User: The target is glyoxylate/hydroxypyruvate reductase B from Pandoraea.

Target sequence: MKLALAGLRRHRVVVTQPLDDAAIERLDRFFDVALCSHDGQMTRDALIEQLRPAAAALVGEGDIIDAQMLDGLDVLQAVCCLTPSEPHMDIEAMTRAGVRAMSSPDAGRAVENLVAAFGFGRLGGHPPDLLNPELLCDCCSF

Starting binder: SPNSALRKAIEARYRELRDISDVAWYQLKELWKKYGREDPRLQEIERKLTRIDRMIDNREPFEDIEREIEEAIRLIAALQ

The predicted pose of the binder on its target:
């Protein structure tokens, strides 16, 4: 079954945080996963380059998402910050850019937010920890 | 109780097939944006995915569902 998906182009998700194998496997079921977590904190320029082709990202406290970064990103649709505290994300700028913003202290839950953001899985387009409910999609049919 | 480990494994396989169907539906919606919903190739894919969802709901044999999914994925990949 996984071989059938190997020929399919899917949305890319950038992961800047260390995840266990189960969380990675869950993401890999729905996305082309780009793991960027094992070299320590990414520089801002490196993050922007990784995010340029990415539809989604799982980021951490050290990854600042602001209006200037978003101006250069045309494909990005959803970001979840894995953090026990407030994410360093400009929610208003993300809302204007059409980027869904989510945050969770738990890696498994952070992954489920991203999965739900694209309408995958049981939650059907309703990320449980959505920070900008203005972007809650209730009619993304063609 | 019955073999709960076997039952859990069977249901996990149906959930995996459902997840793959979800990905395929997402890609079909992207193709509708590219070619238009009335494209006969996309209508065929939609019919296949609709049948696949019904087969999963009815717990049809894994081999039969997998065969249909593989064909649907192949058709989608050719149009990306």
């Amino acid at each position: 079954m996984k071989l059938a998906l190997a020929g399919l182009r899917r949305h890319r998700v950038v992961v800047t945080q260390p995840l266990d194998d189960a969380a990675i496997e869950r993401l890999d079921r729905f996305f082309d996963v780009a793991l960027c977590s094992h070299d320590g904190q990414m520089t801002r320029d490196a993050l922007i380059e990784q995010l340029r082709p990415a539809a989604a990202a799982l980021v951490g406290e050290g990854d600042i998402i602001d209006a200037q970064m978003l101006d250069g990103l045309d494909v990005l649709q959803a970001v979840c910050c894995l953090t026990p505290s407030e994410p360093h994300m400009d929610i208003e700028a993300m809302t204007r850019a059409g980027v869904r913003a989510m945050s969770s202290p738990d890696a498994g839950r952070a992954v489920e937010n991203l999965v739900a953001a694209f309408g995958f899985g049981r939650l059907g387009g309703h990320p449980p920890d959505l920070l900008n409910p203005e972007l809650l999609c209730d009619c993304c049919s063609f | 109780s019955p073999n709960s480990a076997l039952r859990k494994a069977i249901e996990a396989r149906y959930r995996e097939l459902r997840d793959i169907s979800d990905v395929a539906w997402y890609q079909l919606k992207e193709l509708w944006k590219k070619y238009g919903r009335e494209d006969p190739r996309l209508q065929e894919i939609e019919r296949k995915l609709t049948r696949i969802d019904r087969m999963i709901d009815n717990r049809e044999p894994f081999e039969d569902i997998e065969r249909e999914i593989e064909e649907a994925i192949r058709l989608i990949a050719a149009l990306q």

All structures and binding outcomes here are predictions, untested by experiment.

What is your verdict on the binder mutations K33Y and I73W?

Expert: Unfavourable; predicted binding drops sharply. Originally, K33 grazes target F142 and I73 rests against target L8. The candidate cannot be placed reliably. Tryptophan may crowd L8, but either mutation could be responsible.

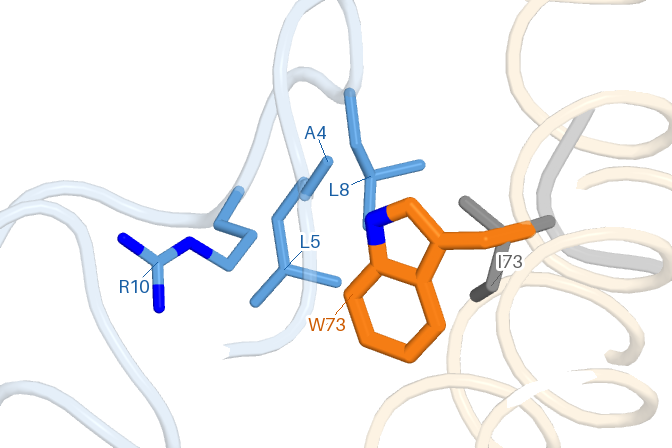
I73W beside target A4, L5, L8 and R10, with the old side chain gray, the new one orange and target residues blue. Throughout, dashed lines are the polar contacts of just the one model drawn; the text counts only contacts that most of the models share.

User: Would E70K make the binder hold on more firmly?

Expert: No, it is predicted to hold about as firmly as before. Glutamate and lysine both merely brush target A4, which has no charge to favour either.

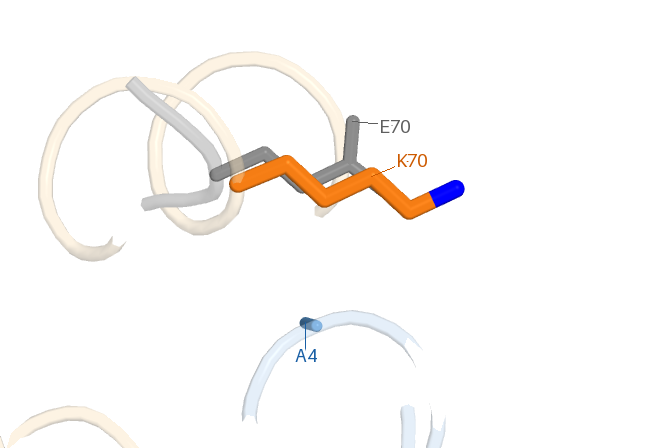
E70K beside target A4.

User: Evaluate R54D: better, worse or equivalent?

Expert: Equivalent, as modelled. Neither side chain at this helix 2 position keeps contact with the target, which probably explains why the charge reversal is tolerated.

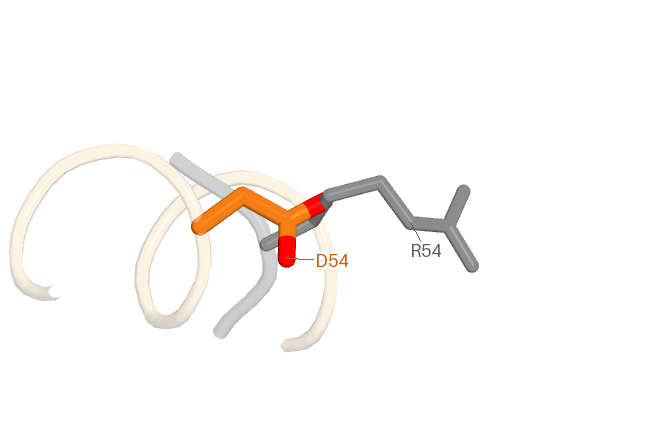
R54D, with no target residue near enough to draw.

User: How do you rate W32F?

Expert: Neutral; predicted binding is flat. Neither aromatic ring engages the target steadily from this spot on helix 1. The starting design remains the current lead.

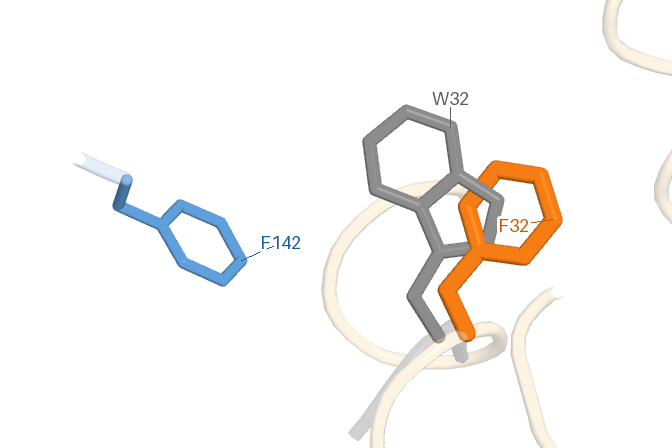
W32F beside target F142.

User: Would L17Y with A77I give a firmer hold?

Expert: Yes, a firmer hold is predicted, and this candidate becomes the current lead. On helix 1, L17 only skims target M1, whereas tyrosine packs against it. On helix 3, isoleucine settles onto target G7 and L8, which alanine hardly reaches. The larger side chains plausibly bury more nonpolar surface, although some packing on target L5 and L8 is lost elsewhere. Neither mutation can take sole credit.

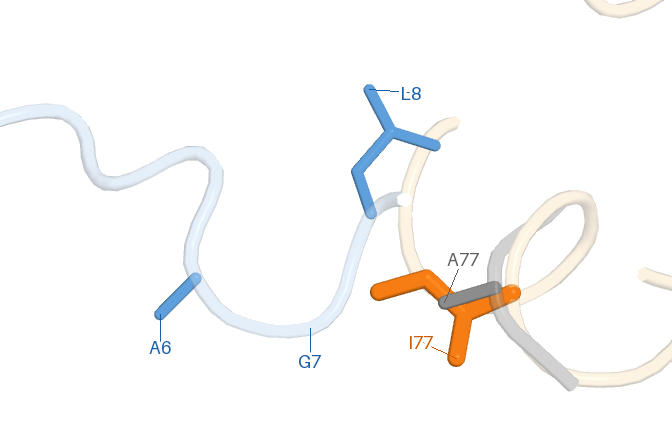
A77I beside target A6, G7 and L8.

User: Is T50D better, worse or equivalent?

Expert: Equivalent in the predictions, so it is not kept. Threonine has no stable partner, while aspartate forms a salt bridge with target R122. The cost of stripping water from both charges may offset their attraction.

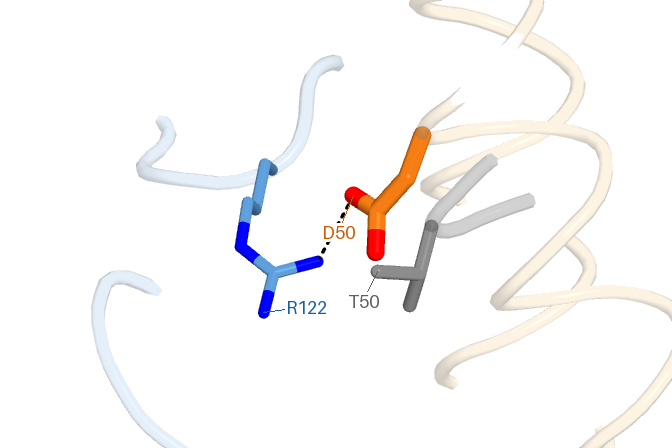
T50D beside target R122.

User: What is the verdict on K29R with D53L?

Expert: Unfavourable; computed binding goes down. At binder position 29, lysine has no lasting contact and arginine only grazes target F118 and C139. Position 53 stays off the target either way, so the contacts leave the decline unexplained.

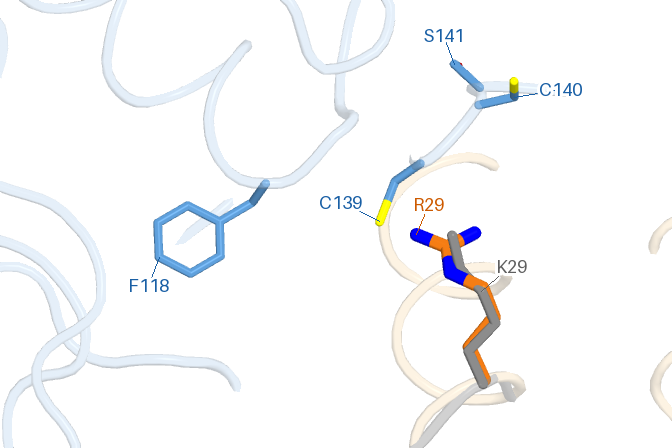
K29R beside target F118, C139, C140 and S141.

User: Would D19S with I69P grip more firmly?

Expert: No, the expected grip is far weaker. Binder D19 forms salt bridges with target R26 and R29 and lies against R29 and F30, while I69 has no steady contact. No dependable bound arrangement emerges for the candidate. Serine removes the charge and proline may disrupt helix 3, so either could do the damage.

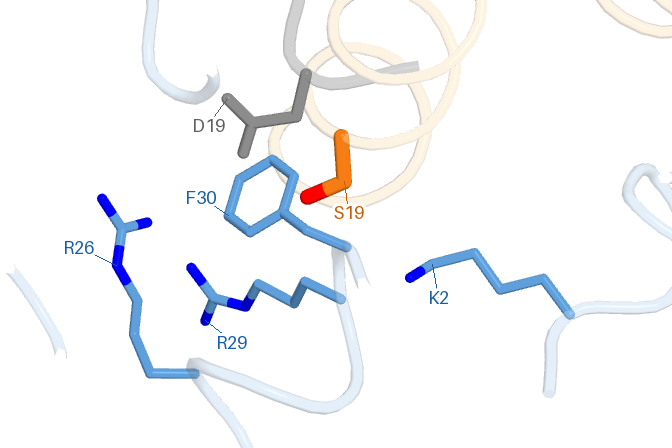
D19S beside target K2, R26, R29 and F30.

User: How does V23N compare with the current lead?

Expert: It is predicted to be a much worse binder. Valine nestles against target R10 and F30, and with asparagine the binder's placement becomes uncertain. In this sequence, a polar amide may not repay the lost nonpolar packing.

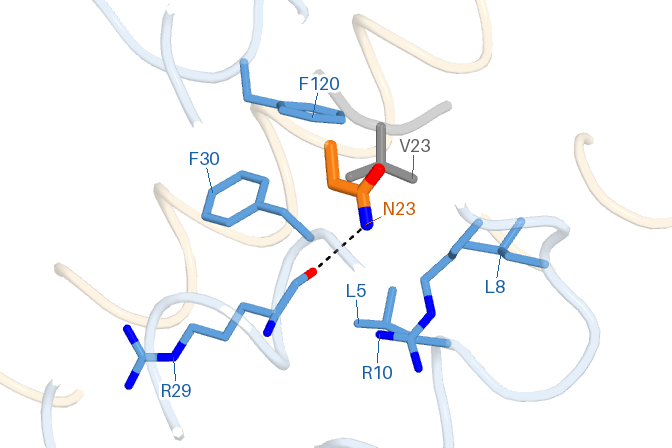
V23N beside target R10, R29, F30 and F120.

User: Your verdict on D53M with Q80E?

Expert: Unfavourable; modelled binding falls. Position 53 still has no steady partner. Like glutamine, E80 leans on target R9 and hydrogen-bonds to its backbone, but the bond from the binder's own backbone to R9 disappears. That may matter, though both candidates that replace D53 fare worse, so the cause stays open.

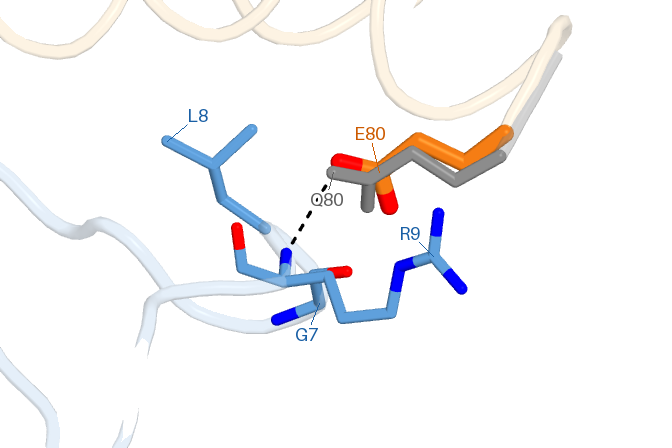
Q80E beside target G7, L8 and R9.

User: Would E70D with I77E hold more firmly?

Expert: No, far less firmly, by prediction. E70 has no persistent contact in the current lead, whereas I77 covers target G7 and L8. The candidate finds no convincing position. Putting a charge against that nonpolar patch is the likelier problem, though it is not isolated.

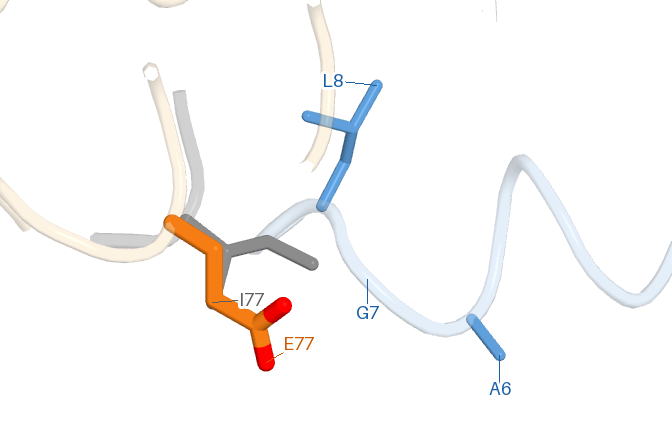
I77E beside target A6, G7 and L8.

User: Evaluate V23N together with E70K.

Expert: A better binder, as predicted, and both mutations join the current lead. Where valine packs against target R10 and F30, N23 hydrogen-bonds to the backbone of target R29 and sits against F30 and F120. K70 lightly touches target M1 and A4, where glutamate has no steady contact. Binder D22 also gains packing and a backbone-to-backbone hydrogen bond with target G121.

Alone, V23N is strongly harmful, and E70K is neutral in the starting design. Together they may favour a fit that satisfies the amide, but the faint contacts of K70 do not show how.

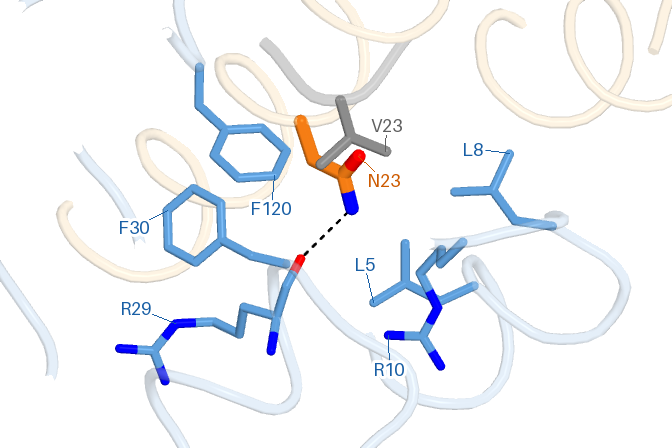
V23N beside target R10, R29, F30 and F120.

User: How do you judge R37M with I77V?

Expert: Unfavourable; predicted binding falls steeply. Loop residue R37 only skims target F142, while I77 rests on target G7 and L8. The candidate has no trustworthy placement. Valine may be too short for that patch, but R37M could also contribute.

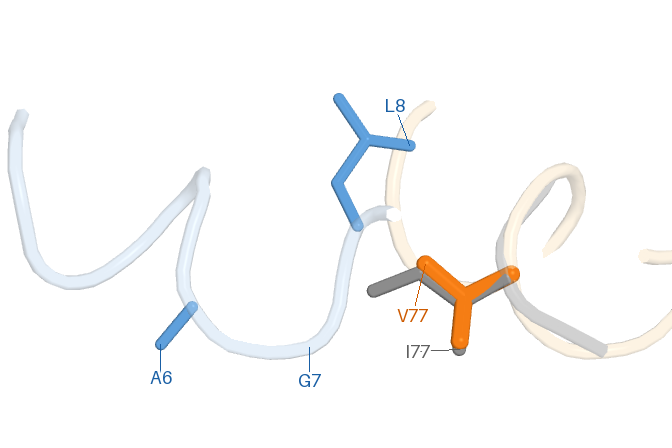
I77V laid onto the earlier design's pose, beside target A6, G7 and L8.

User: Would Y17L with I77L tighten the hold?

Expert: No, the computed hold is about the same, and neither is kept. L17 gives up tyrosine's packing on target M1 and just brushes target L3, while L77 preserves the contacts with target G7 and L8. This suggests tyrosine is dispensable, at least with leucine at 77.

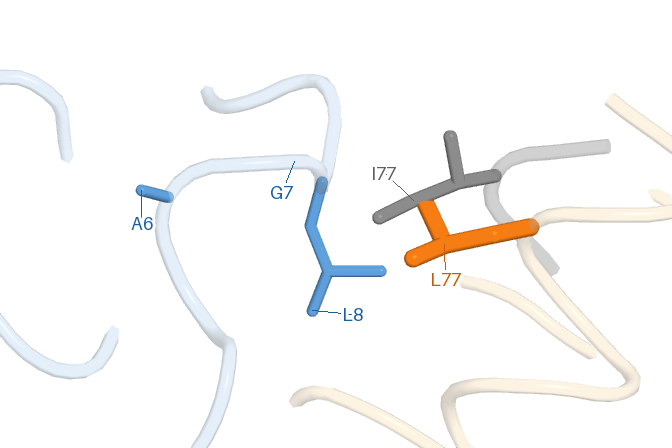
I77L beside target A6, G7 and L8.

User: Is R13K better, worse or equivalent?

Expert: Better in the predictions, so it enters the current lead. Neither arginine nor lysine contacts the target steadily. Elsewhere, binder I20 regains packing on target L5 and binder Y26 loses it on target F118. Any benefit seems indirect, and its cause is unclear.

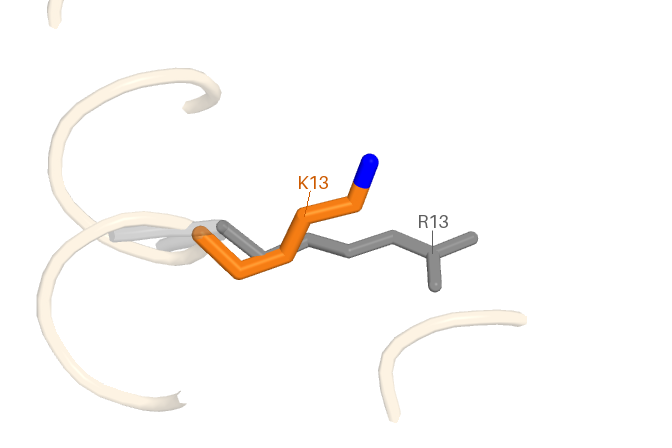
R13K, with no target residue near enough to draw.

User: What verdict do R15A and T50D get together?

Expert: Neutral; expected binding is flat, and both are left behind. Alanine loses arginine's glancing contact with target R29, while D50 again adds a salt bridge to target R122 without evident benefit.

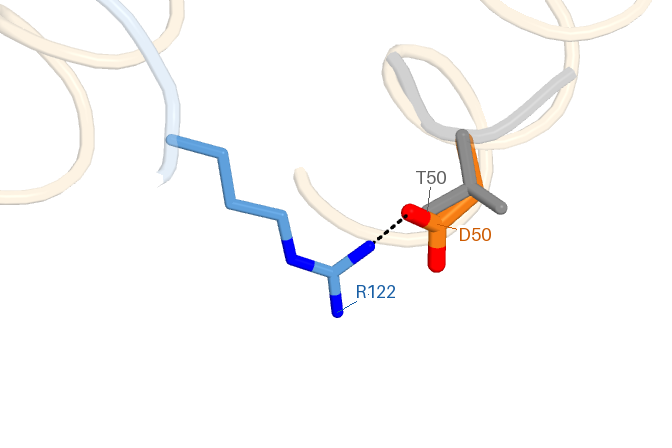
T50D beside target R122.

User: Would A24L hold the target more firmly?

Expert: No, the modelled hold is much weaker. Alanine has no regular contact, and leucine barely reaches target L8. Despite some new contacts elsewhere, binder Y17 and I20 both lose target M1, and I20 also loses target L5. The extra bulk may shift how helix 1 sits.

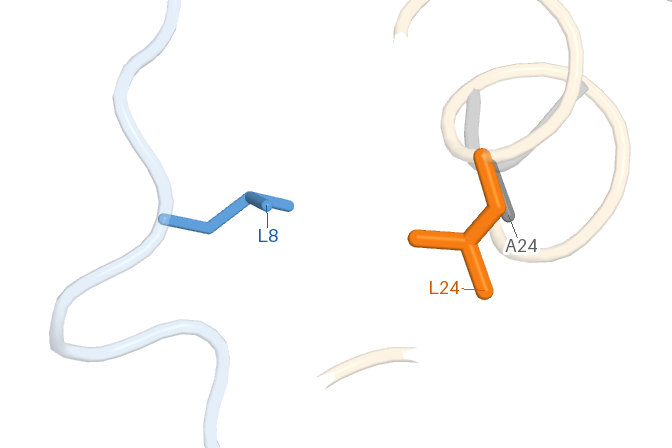
A24L beside target L8.

User: Evaluate I69L against the current lead.

Expert: Equivalent by prediction, so I69 stays. Both side chains lie against target M1, whose flexible, nonpolar chain probably accommodates either shape.

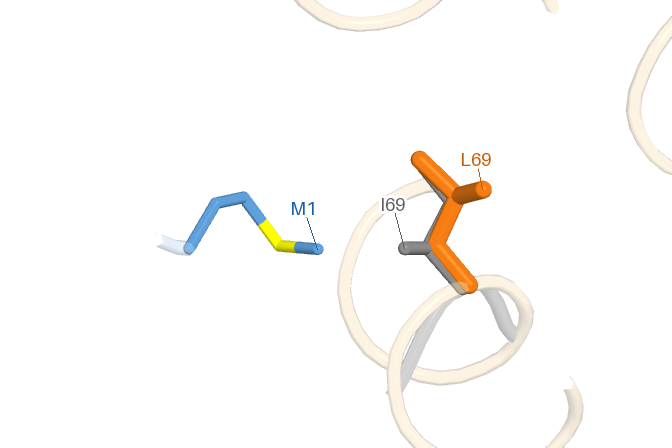
I69L beside target M1.

User: What is your verdict on R18K?

Expert: Unfavourable; predicted binding drops greatly. Neither residue has a stable target contact, and the positive charge is conserved. Binder Y26 even regains packing on target F118, so the contacts do not account for the loss.

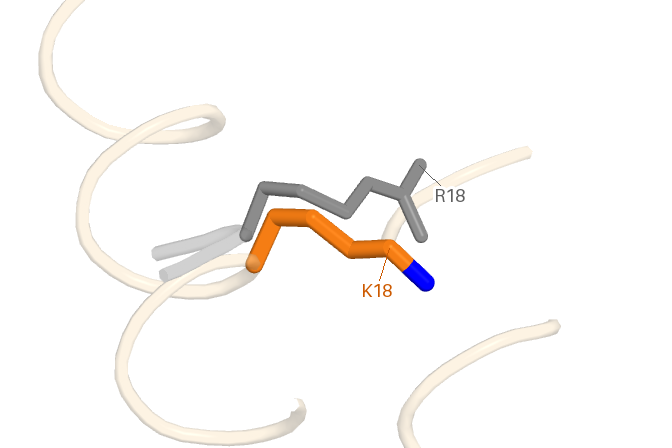
R18K, with no target residue near enough to draw.

User: Which design comes out best overall?

Expert: The one carrying R13K, L17Y, V23N, E70K and A77I. It is predicted to bind far better than the start, with a confidently modelled interface.

Final sequence: SPNSALRKAIEAKYREYRDISDNAWYQLKELWKKYGREDPRLQEIERKLTRIDRMIDNREPFEDIEREIKEAIRLIIALQ

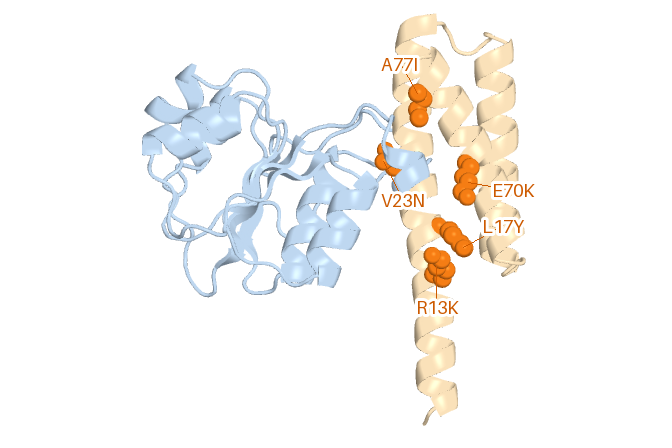
The final complex, with the target pale blue, the binder pale orange and side chains that differ from the start as orange spheres.

User: What does this target want from a binder?

Expert: The predictions favour an interface built on helices 1 and 3. On helix 1, acidic D19 pairs with target R26 and R29, D22 meets the backbone of target G121, and aromatic Y26 engages target H11 and F120. Position 23 lies against target F30 and takes valine or, when K70 accompanies it, asparagine.

They also favour covering the target's nonpolar N-terminal stretch. Binder Y17, I20, E66, I69 and K70 surround target M1, isoleucine or leucine at 77 covers target G7 and L8, and Q80 hydrogen-bonds to neighbouring target R9.

They disfavour leucine at 24, lysine at 18 and N23 without K70. Paired mutations also cast doubt on tryptophan at 73, valine or glutamate at 77, proline in helix 3, and replacing D19 or D53. An added salt bridge to target R122 brings no predicted gain.